# Designing a nanobody against a Marinococcus serine protease

The target is a serine protease from Marinococcus: MRRDEGNDEHVEGEPEPEDFEPGPPRPSKNKRRGLFRAVAVLMTGMLIFQSAYYLIDTFRLDTWSFLTASYQLSKQEDVQQWQQAVTKIRATENGETSFGTGFFVEGPDAFITNYHVVERADSVAVETEEGDLAEGTVEAVDEQADLAVVMLKEKWEGGITLAKTSASAGSDVIVIGNPLGFSDVANRGSIVETEKGRLVLDAPVFNGSSGSPAITAAGKVTGVVFASSTEENGRYGLAVPVERVHELINETENK

The starting nanobody, numbered sequentially along its chain: QVQLVESGGGLVQAGGSLRLSCAASESIFSSNDMGWFRQAPGPEREFVATIFWSLGLTYYRNSVKGRFTISRDNAKNTVYLQMNNMKPEDTAVYYCAALQGYPFFFPSQYVYWGQGTQVTVSS

Computed backbone of the complex, before any changes:
Amino acid sequence: MRRDEGNDEHVEGEPEPEDFEPGPPRPSKNKRRGLFRAVAVLMTGMLIFQSAYYLIDTFRLDTWSFLTASYQLSKQEDVQQWQQAVTKIRATENGETSFGTGFFVEGPDAFITNYHVVERADSVAVETEEGDLAEGTVEAVDEQADLAVVMLKEKWEGGITLAKTSASAGSDVIVIGNPLGFSDVANRGSIVETEKGRLVLDAPVFNGSSGSPAITAAGKVTGVVFASSTEENGRYGLAVPVERVHELINETENK
Amino acid sequence: QVQLVESGGGLVQAGGSLRLSCAASESIFSSNDMGWFRQAPGPEREFVATIFWSLGLTYYRNSVKGRFTISRDNAKNTVYLQMNNMKPEDTAVYYCAALQGYPFFFPSQYVYWGQGTQVTVSS
């Protein structure tokens, strides 16, 4: 008969199945570090959510109505065609980028924006439909009218036709731009005043809309947005009349 | 002839308030948009705010939006700039100006200018 006193090592050396069910695992430094990271992520997420909630509270509910109306308007084929000619321009000064809106003109292949969008820029670029950046050069400016012509190194397909003269007060317009960091936002409005060599638009126009075309029902640019104002009873756009765009393009061609 | 006259400048503590006034001749006031510019040490006048001749629309430099309010009194041919929650970076000479036409961001677009009033914000 064999002696198995040496198999008492099985009790010490080889754990029973119940030995694999120890009491609660002792916390390790790595487990506490993981827990702290999880808590930090949750706290960061809460702070981000709370900041976003305060921004939503600061935004009026009409911002959501504005985006919804813009989405419905963008379902129209004419608006979609114009949106293709309107894009974001990026102006870079000392490594810092700001943006505005601009559009391509049918015929001369010129990209129109405001002077104040590009006036301090070391470089400018225009966003393509694919989201890439196409380098541009400021070809001409009219500081007094707050207009600039940008020429791309690469040809752009399409554009929007310029009206010969700006539309009258009471005319309906569609404004297409990049307000509040959104792209290709279309909105309805009307021209309420044409005096003092500018157009006043009753249309929702926000930051980032500088350079946006105001387009008539005939699909022609009547003005270029350069500013907006917010009042108790609404938001107004201010636009350069299309005649000044023609003057700038003609000056560029005569040189 | 003096066509635009600023007043109400002075010294104010940070967080304080000050109101500037710009008296204009009737011919300038009744036919022009009115604005405020400021010049800190350096070469350029900086746009602050504009109030339009029609509709009473207003426009503000982003750094003063929510703190400054431009207004006008048609009976007195006077434009006001109410400056609240003032900061040391608001220290400048403030100029009233009148624009006939558009746009309004650049000093070169303004035809008539006041003489300026000093505003100093102490910390």
């Amino acid at each position: 008969m064999r002696r198995d006193e040496g198999n008492d090592e099985h009790v010490e050396g080889e754990p029973e199945p119940e030995d694999f069910e120890p009491g609660p695992p002792r916390p390790s430094k790595n487990k506490r570090r993981g827990l702290f990271r999880a808590v930090a992520v949750l706290m960061t997420g809460m702070l981000i959510f709370q900041s976003a909630y305060y921004l939503i509270d600061t935004f009026r509910l009409d911002t959501w109505s504005f985006l919804t109306a813009s989405y419905q308007l963008s379902k129209q084929e004419d608006v979609q065609q114009w949106q293709q000619a309107v894009t974001k321009i990026r102006a870079t000064e000392n490594g810092e980028t700001s943006f505005g809106t601009g559009f391509f003109v049918e015929g001369p292949d010129a990209f129109i924006t405001n002077y104040h969008v590009v006036e301090r820029a070391d470089s400018v670029a225009v966003e393509t439909e694919e989201g890439d950046l196409a380098e541009g050069t400021v070809e001409a400016v009219d500081e007094q009218a707050d207009l600039a012509v940008v020429m791309l190194k690469e040809k752009w397909e399409g554009g929007i036709t310029l009206a010969k003269t700006s539309a009258s007060a009471g005319s309906d317009v569609i404004v297409i731009g990049n307000p509040l960091g959104f792209s290709d936002v279309a909105n309805r409005g009307s021209i309420v005043e044409t005096e003092k060599g500018r157009l006043v638009l009753d249309a929702p126009v926000f930051n980032g809309s500088s350079g946006s075309p105001a387009i008539t029902a005939a699909g022609k640019v009547t003005g270029v947005v350069f500013a907006s104002s917010t009042e108790e009873n609404g938001r107004y756009g201010l636009a350069v009349p299309v005649e000044r765009v023609h003057e700038l393009i003609n000056e560029t061609e005569n040189k | 002839q003096v066509q635009l006259v600023e007043s109400g400048g002075g010294l104010v503590q940070a967080g304080g308030s000050l109101r500037l006034s710009c008296a204009a001749s009737e011919s300038i006031f009744s036919s022009n948009d009115m604005g405020w510019f400021r010049q800190a040490p350096g070469p350029e006048r900086e746009f602050v705010a504009t109030i339009f001749w029609s509709l009473g629309l207003t426009y503000y430099r982003n750094s003063v939006k929510g703190r400054f309010t431009i207004s006008r009194d048609n009976a007195k041919n006077t434009v006001y700039l109410q400056m609240n929650n003032m900061k040391p970076e608001d220290t400048a000479v403030y100029y009233c100006a009148a624009l006939q036409g558009y746009p309004f961001f650049f000093p070169s677009q303004y035809v008539y200018w006041g003489q300026g009033t000093q505003v100093t914000v102490s910390s």

Every structure and binding outcome described here comes from computational prediction, not from measurement.

## CDR3 and the surface between H116 and R244

The first mutant is F105I, in the nanobody's CDR3. The starting design cannot be placed reliably on the target, so F105 has no contacts to assign. The predicted effect is negative, and the starting design remains the current lead. The mutant's position is just as uncertain, leaving no contacts to explain the result.

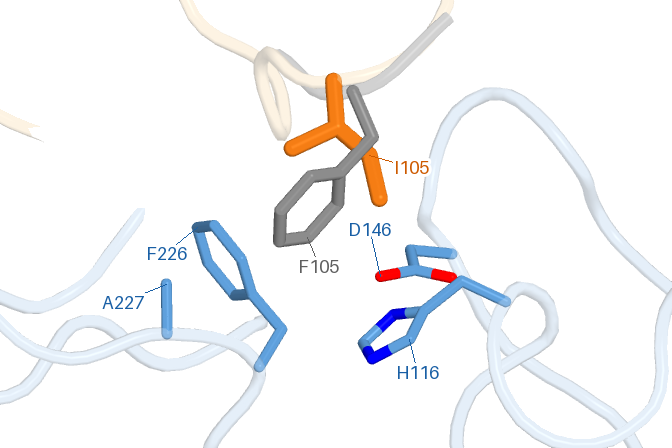
F105I is shown near target H116, D146 and F226, with the old side chain gray, the new one orange and target residues blue. These views use one predicted model apiece and draw its polar contacts as dashes; the description keeps to bonds found in a majority of the models.

Y102E replaces another CDR3 aromatic with no assignable partners. The modelled interface improves, and this becomes the current lead. The nanobody now has a defined position, with E102 forming a salt bridge to target R244. Glutamate may fit here better than the bulky tyrosine ring, with charge pairing offering one way to engage the arginine.

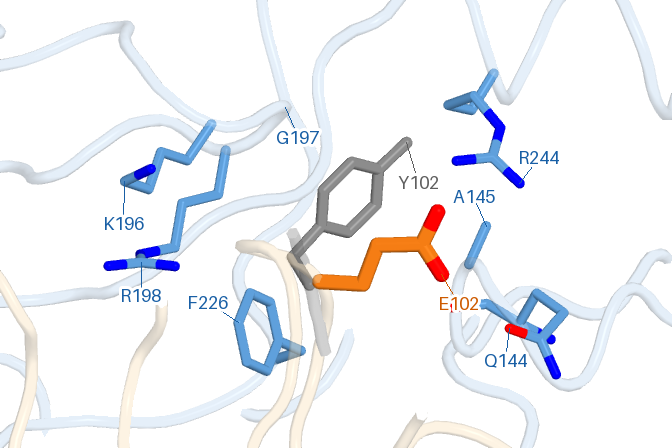
Y102E is shown with target G197, R198 and R244.

In P103T+F105Y, the original proline lies against target A145, D146 and F226, and the phenylalanine against H116, F226 and A227. The pair is favored by the calculation and carried forward. T103 keeps the proline's partners and hydrogen-bonds to the backbone of target Q144. Y105 gives up A227 but adds a hydrogen bond to the backbone of F226. Elsewhere, binder Y59 settles against target A227, S229 and L238. Both new hydroxyls plausibly help by adding polar contacts while preserving most of the packing, though neither substitution can be credited alone.

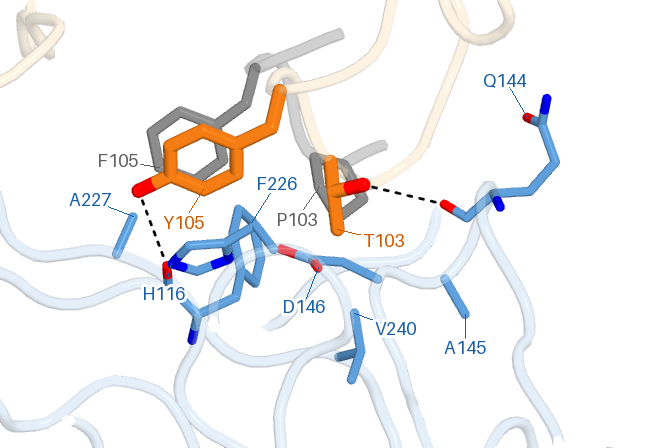
P103T+F105Y is shown with target Q144, A145, D146, H116 and F226.

F106L alters a ring that rests on target Y115, H116, E119 and E143. This mutant is a far poorer predicted binder and is dropped. The model no longer settles on a placement for the nanobody. Leucine is still hydrophobic, so the likely shortfall is shape: it lacks a broad, flat face to span these residues.

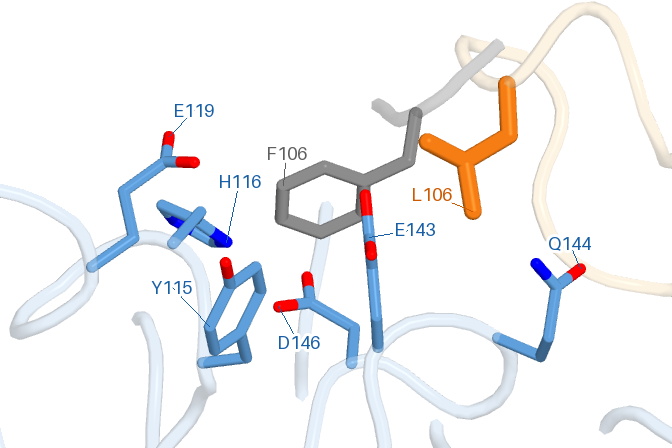
F106L is shown with target Y115, H116, E119 and E143.

## CDR2 and the strands around E193 and L238

F52Q puts an amide in place of a ring that contacts target R198 and L238. The modelled interface is about as good as before, so the current lead keeps F52. Q52 hydrogen-bonds to target E195 and binder L55 comes against E193, while binder G101 loses its backbone hydrogen bond to R198. The gains and losses may cancel, and the ring itself appears dispensable.

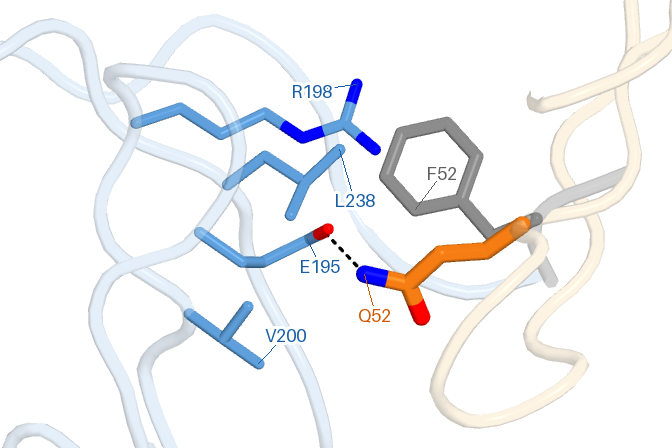
F52Q is shown with target E195, R198 and L238.

S54R+L55R changes a serine that hydrogen-bonds to target E193 and a leucine that only grazes V200. The combination is computed to be favorable and becomes the current lead. Both arginines form salt bridges with E193, and R54 also lies along target E195. Long, positive side chains probably suit this acidic patch, although the share due to each is unknown.

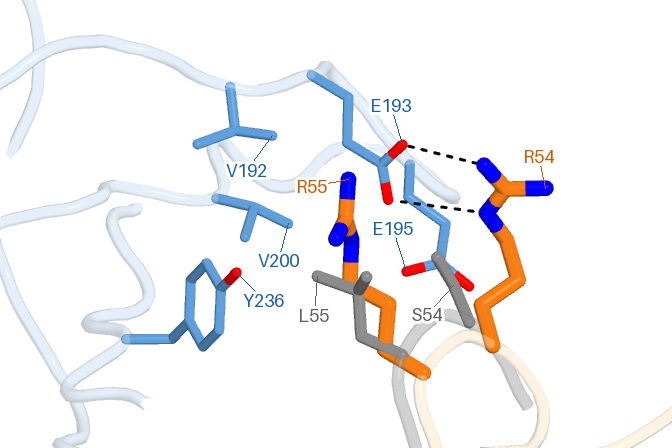
S54R+L55R is shown with target E193, E195 and V200.

L57P affects a leucine lying against target E231 and Y236. The modelled interface deteriorates, so L57 stays. Proline makes only glancing contact with target S229 and E231. It is probably too short to reach Y236, and its constrained backbone may also disturb the loop.

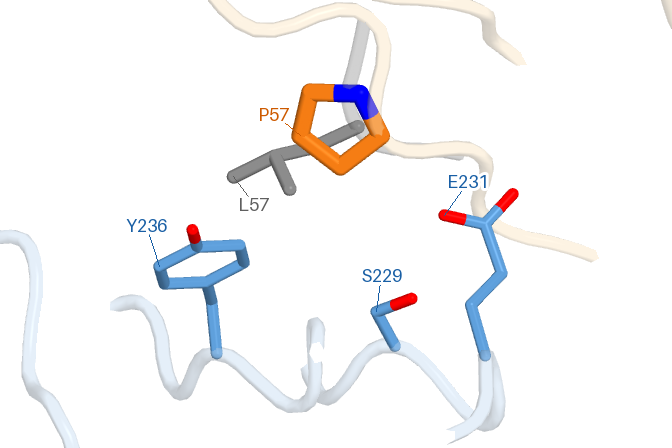
L57P is shown with target S229, E231 and Y236.

## The middle of CDR3, facing Q144 and F226

T103L+Y105M replaces the residues that hydrogen-bond to the target backbone at Q144 and F226 and that together cover H116, A145, D146 and F226. The calculation strongly disfavors the pair, and it is discarded. The nanobody's position becomes uncertain again. Losing the hydroxyls, adding bulk at 103 or removing the ring at 105 could each be responsible.

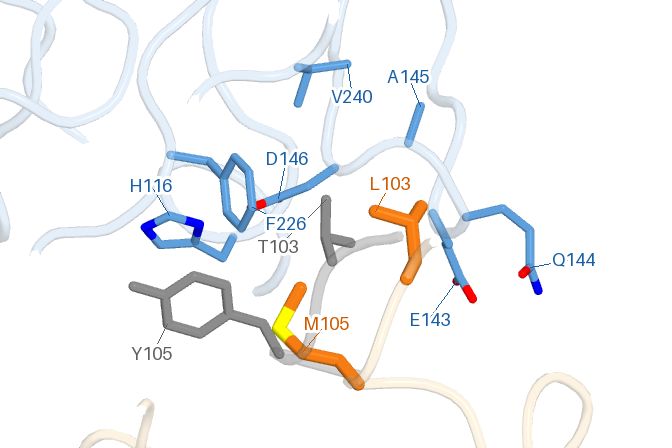
T103L+Y105M is shown with target H116, Q144, D146 and F226.

E102A+Y105T shortens the glutamate paired with target R244 and the tyrosine set against H116 and F226. The predicted effect is strongly negative, and the current lead is unchanged. A102 touches target G197 and keeps the backbone hydrogen bond to R198, but the salt bridge is gone, and T105 has no consistent partner. Binder R54, L57 and S108 also lose contacts with target E195, E231 and E143, respectively. Both replacements may be too small to support the interface, but their effects cannot be separated.

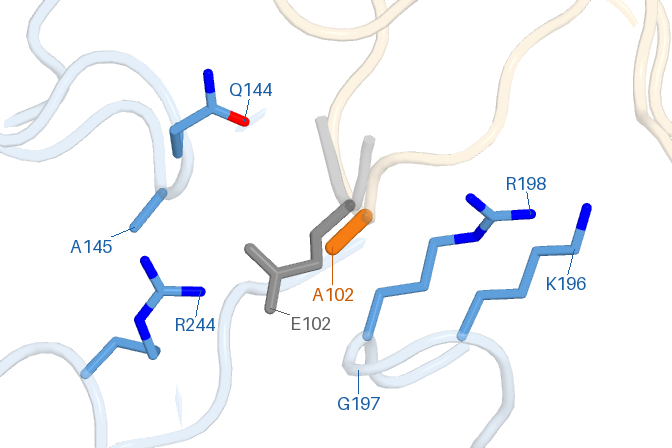
E102A is shown with target G197, R198 and R244.

T103S removes just a methyl group from the threonine that bonds to the backbone of target Q144 and contacts A145, D146 and F226. The result is a poorer predicted binder, so threonine is retained. Serine hydrogen-bonds to D146 instead of Q144 and loses A145. Binder S31 gains a backbone hydrogen bond to target K196, while binder L57 leaves E231. The methyl likely fills space and helps orient the hydroxyl toward Q144.

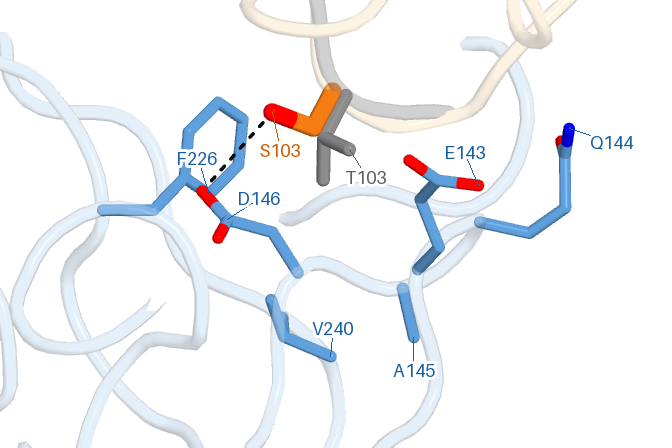
T103S is shown with target Q144, A145, D146 and F226.

## CDR1 and CDR2 beside R198

F52L puts a smaller hydrophobic side chain where the ring meets target R198 and L238. The modelled interface improves, making this the current lead. L52 retains only L238. Binder S31 gains a backbone hydrogen bond to target K196, while binder L57 and T58 lose contacts with E231 and T230. These contacts do not clearly explain the gain. Leucine may simply fit more comfortably than phenylalanine while keeping the nonpolar contact that glutamine lacks.

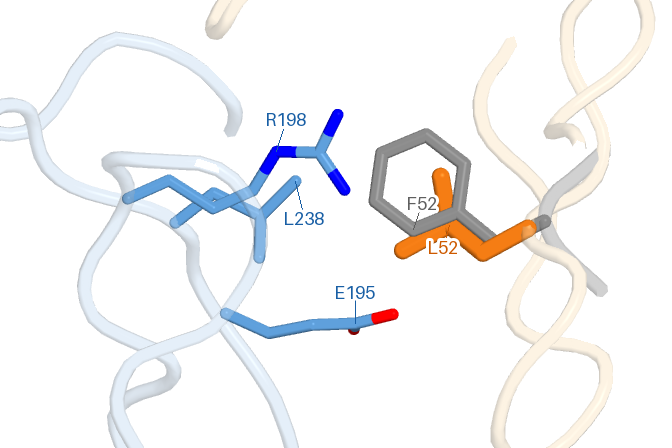
F52L is shown with target E195, R198 and L238.

D33Y, in CDR1, replaces an aspartate that forms salt bridges with target K196 and R198. It is computed to be unfavorable and is not kept. Tyrosine hydrogen-bonds to R198 and lies against R198 and L238, and binder N32 also reaches R198. However, the salt bridges vanish, as do the contacts of binder S31 with K196 and L52 with L238, and the backbone hydrogen bond between binder S108 and target Q144. A compact acid probably suits this basic patch better than a large ring that competes with its neighbors.

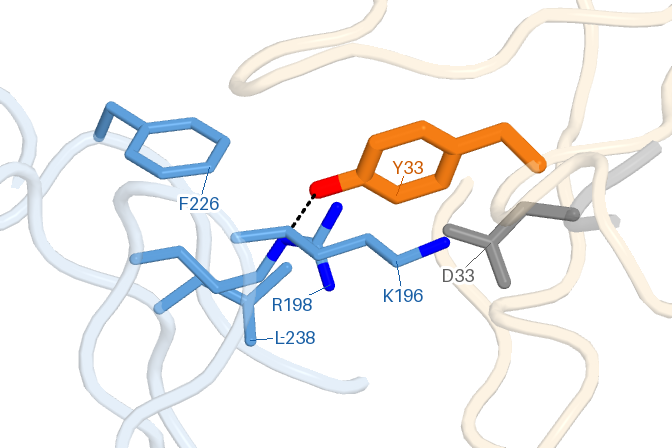
D33Y is shown with target K196, R198 and L238.

## CDR3 and CDR2 against the charged surfaces

T103K introduces a long, positive side chain where threonine bonds to the backbone of target Q144 and sits against A145, D146 and F226. The modelled interface deteriorates sharply, and T103 stays. Lysine keeps the packing partners but loses the hydrogen bond and forms no salt bridge with D146. Binder W53, Y105 and F106 pick up contacts with target K196, A227 and D146, respectively. Meanwhile, binder D33 loses its salt bridge to K196, G101 its bond to R198, and F106 its contact with E119. Such widespread shifts suggest that lysine is too large for the site.

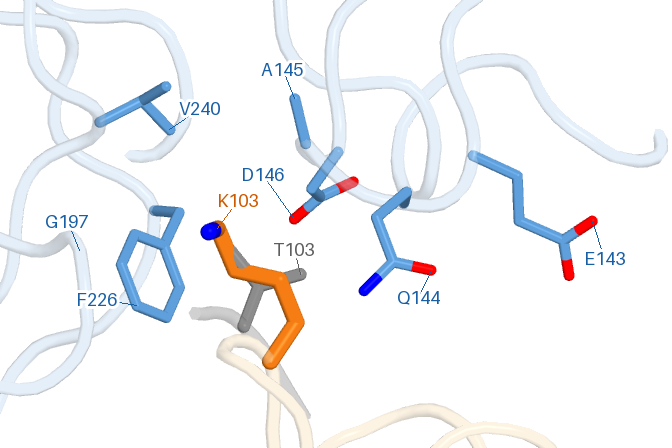
T103K is shown with target Q144, A145, D146 and F226.

E102I removes the charge from a residue that pairs with target R244, touches G197 and hydrogen-bonds through its backbone to R198. The predicted effect is roughly neutral, so the current lead keeps E102. Isoleucine preserves the backbone bond and nestles against target A145, G197 and R244, while binder D33 ends up near the like-charged target E195. The salt bridge is thus replaceable, apparently by a medium-sized side chain that packs well.

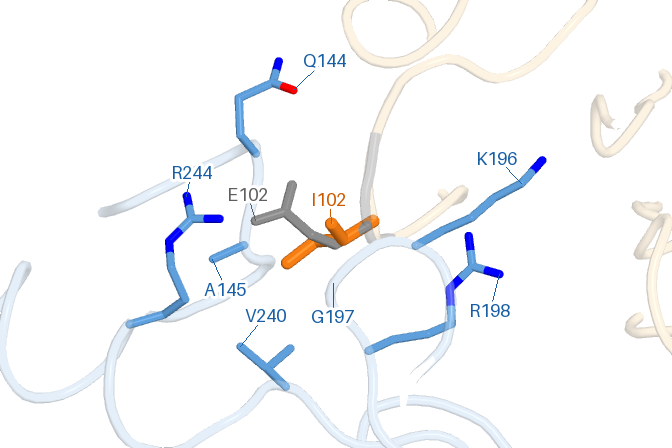
E102I is shown with target A145, G197, R198 and R244.

R54K+F106Y changes the arginine that engages target E193 and E195 and the ring that spans Y115, H116, E119 and E143. The calculation shows no clear preference, and neither substitution is adopted. K54 only brushes the glutamates. Y106 keeps the ring's partners and adds hydrogen bonds to E119 and the backbone of H116. Binder D33 still touches target K196 but no longer forms a salt bridge with it. A gain at 106 may offset a loss at 54, though neither is tested alone.

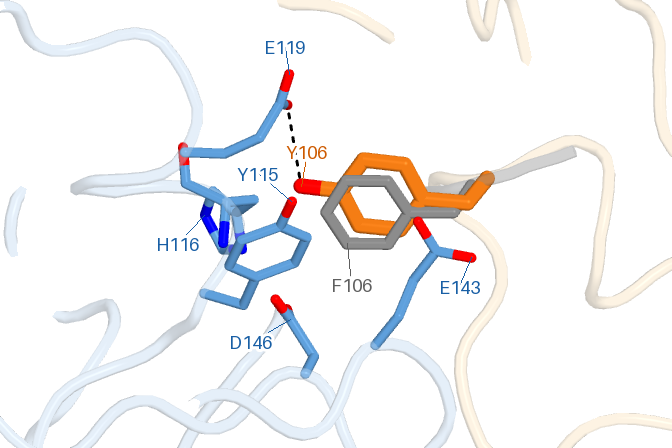
F106Y is shown with target Y115, H116, E119 and E143.

## The whole interface

The best design carries F52L+S54R+L55R+Y102E+P103T+F105Y. It is a far better predicted binder than the starting nanobody, and its interface is modelled with confidence.

Its sequence is: QVQLVESGGGLVQAGGSLRLSCAASESIFSSNDMGWFRQAPGPEREFVATILWRRGLTYYRNSVKGRFTISRDNAKNTVYLQMNNMKPEDTAVYYCAALQGETFYFPSQYVYWGQGTQVTVSS

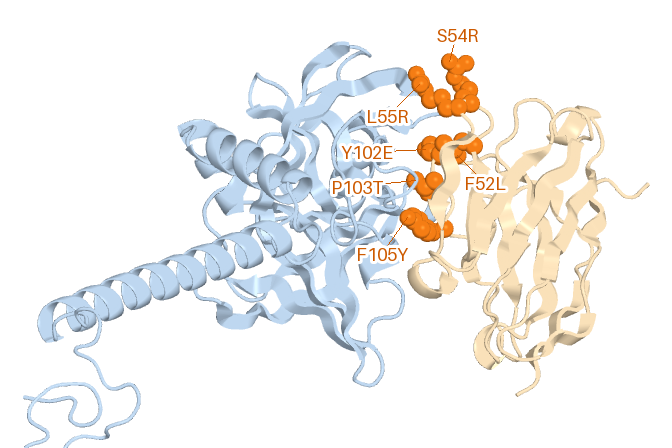
The final complex is shown with the target pale blue, the binder pale orange and the side chains that differ from the start as orange spheres.

## What this target wants from a binder

The predictions favor an aromatic stretch of CDR3, with F104 against target F226, A227 and L238, Y105 against H116 and F226, and a ring at 106 across Y115, H116, E119 and E143. Binder position 103 does best with threonine, which is compact and bonds to the Q144 backbone. Position 102 accepts glutamate or isoleucine beside target R244. Binder S108 and Q109 add hydrogen bonds to target E143 and Q144, though neither is varied here.

Around this core, the calculations favor complementary charges: aspartate at binder position 33 for target K196 and R198, and the arginine pair at 54 and 55 for E193. They prefer leucine at 52 and 57, against target L238 and Y236, with binder Y59 also covering L238.

The substitutions they disfavor are leucine at 106, serine or lysine at 103, proline at 57 and tyrosine at 33. Every mutant without a ring at 105 also fares worse, although that evidence comes from paired substitutions or an uncertain placement.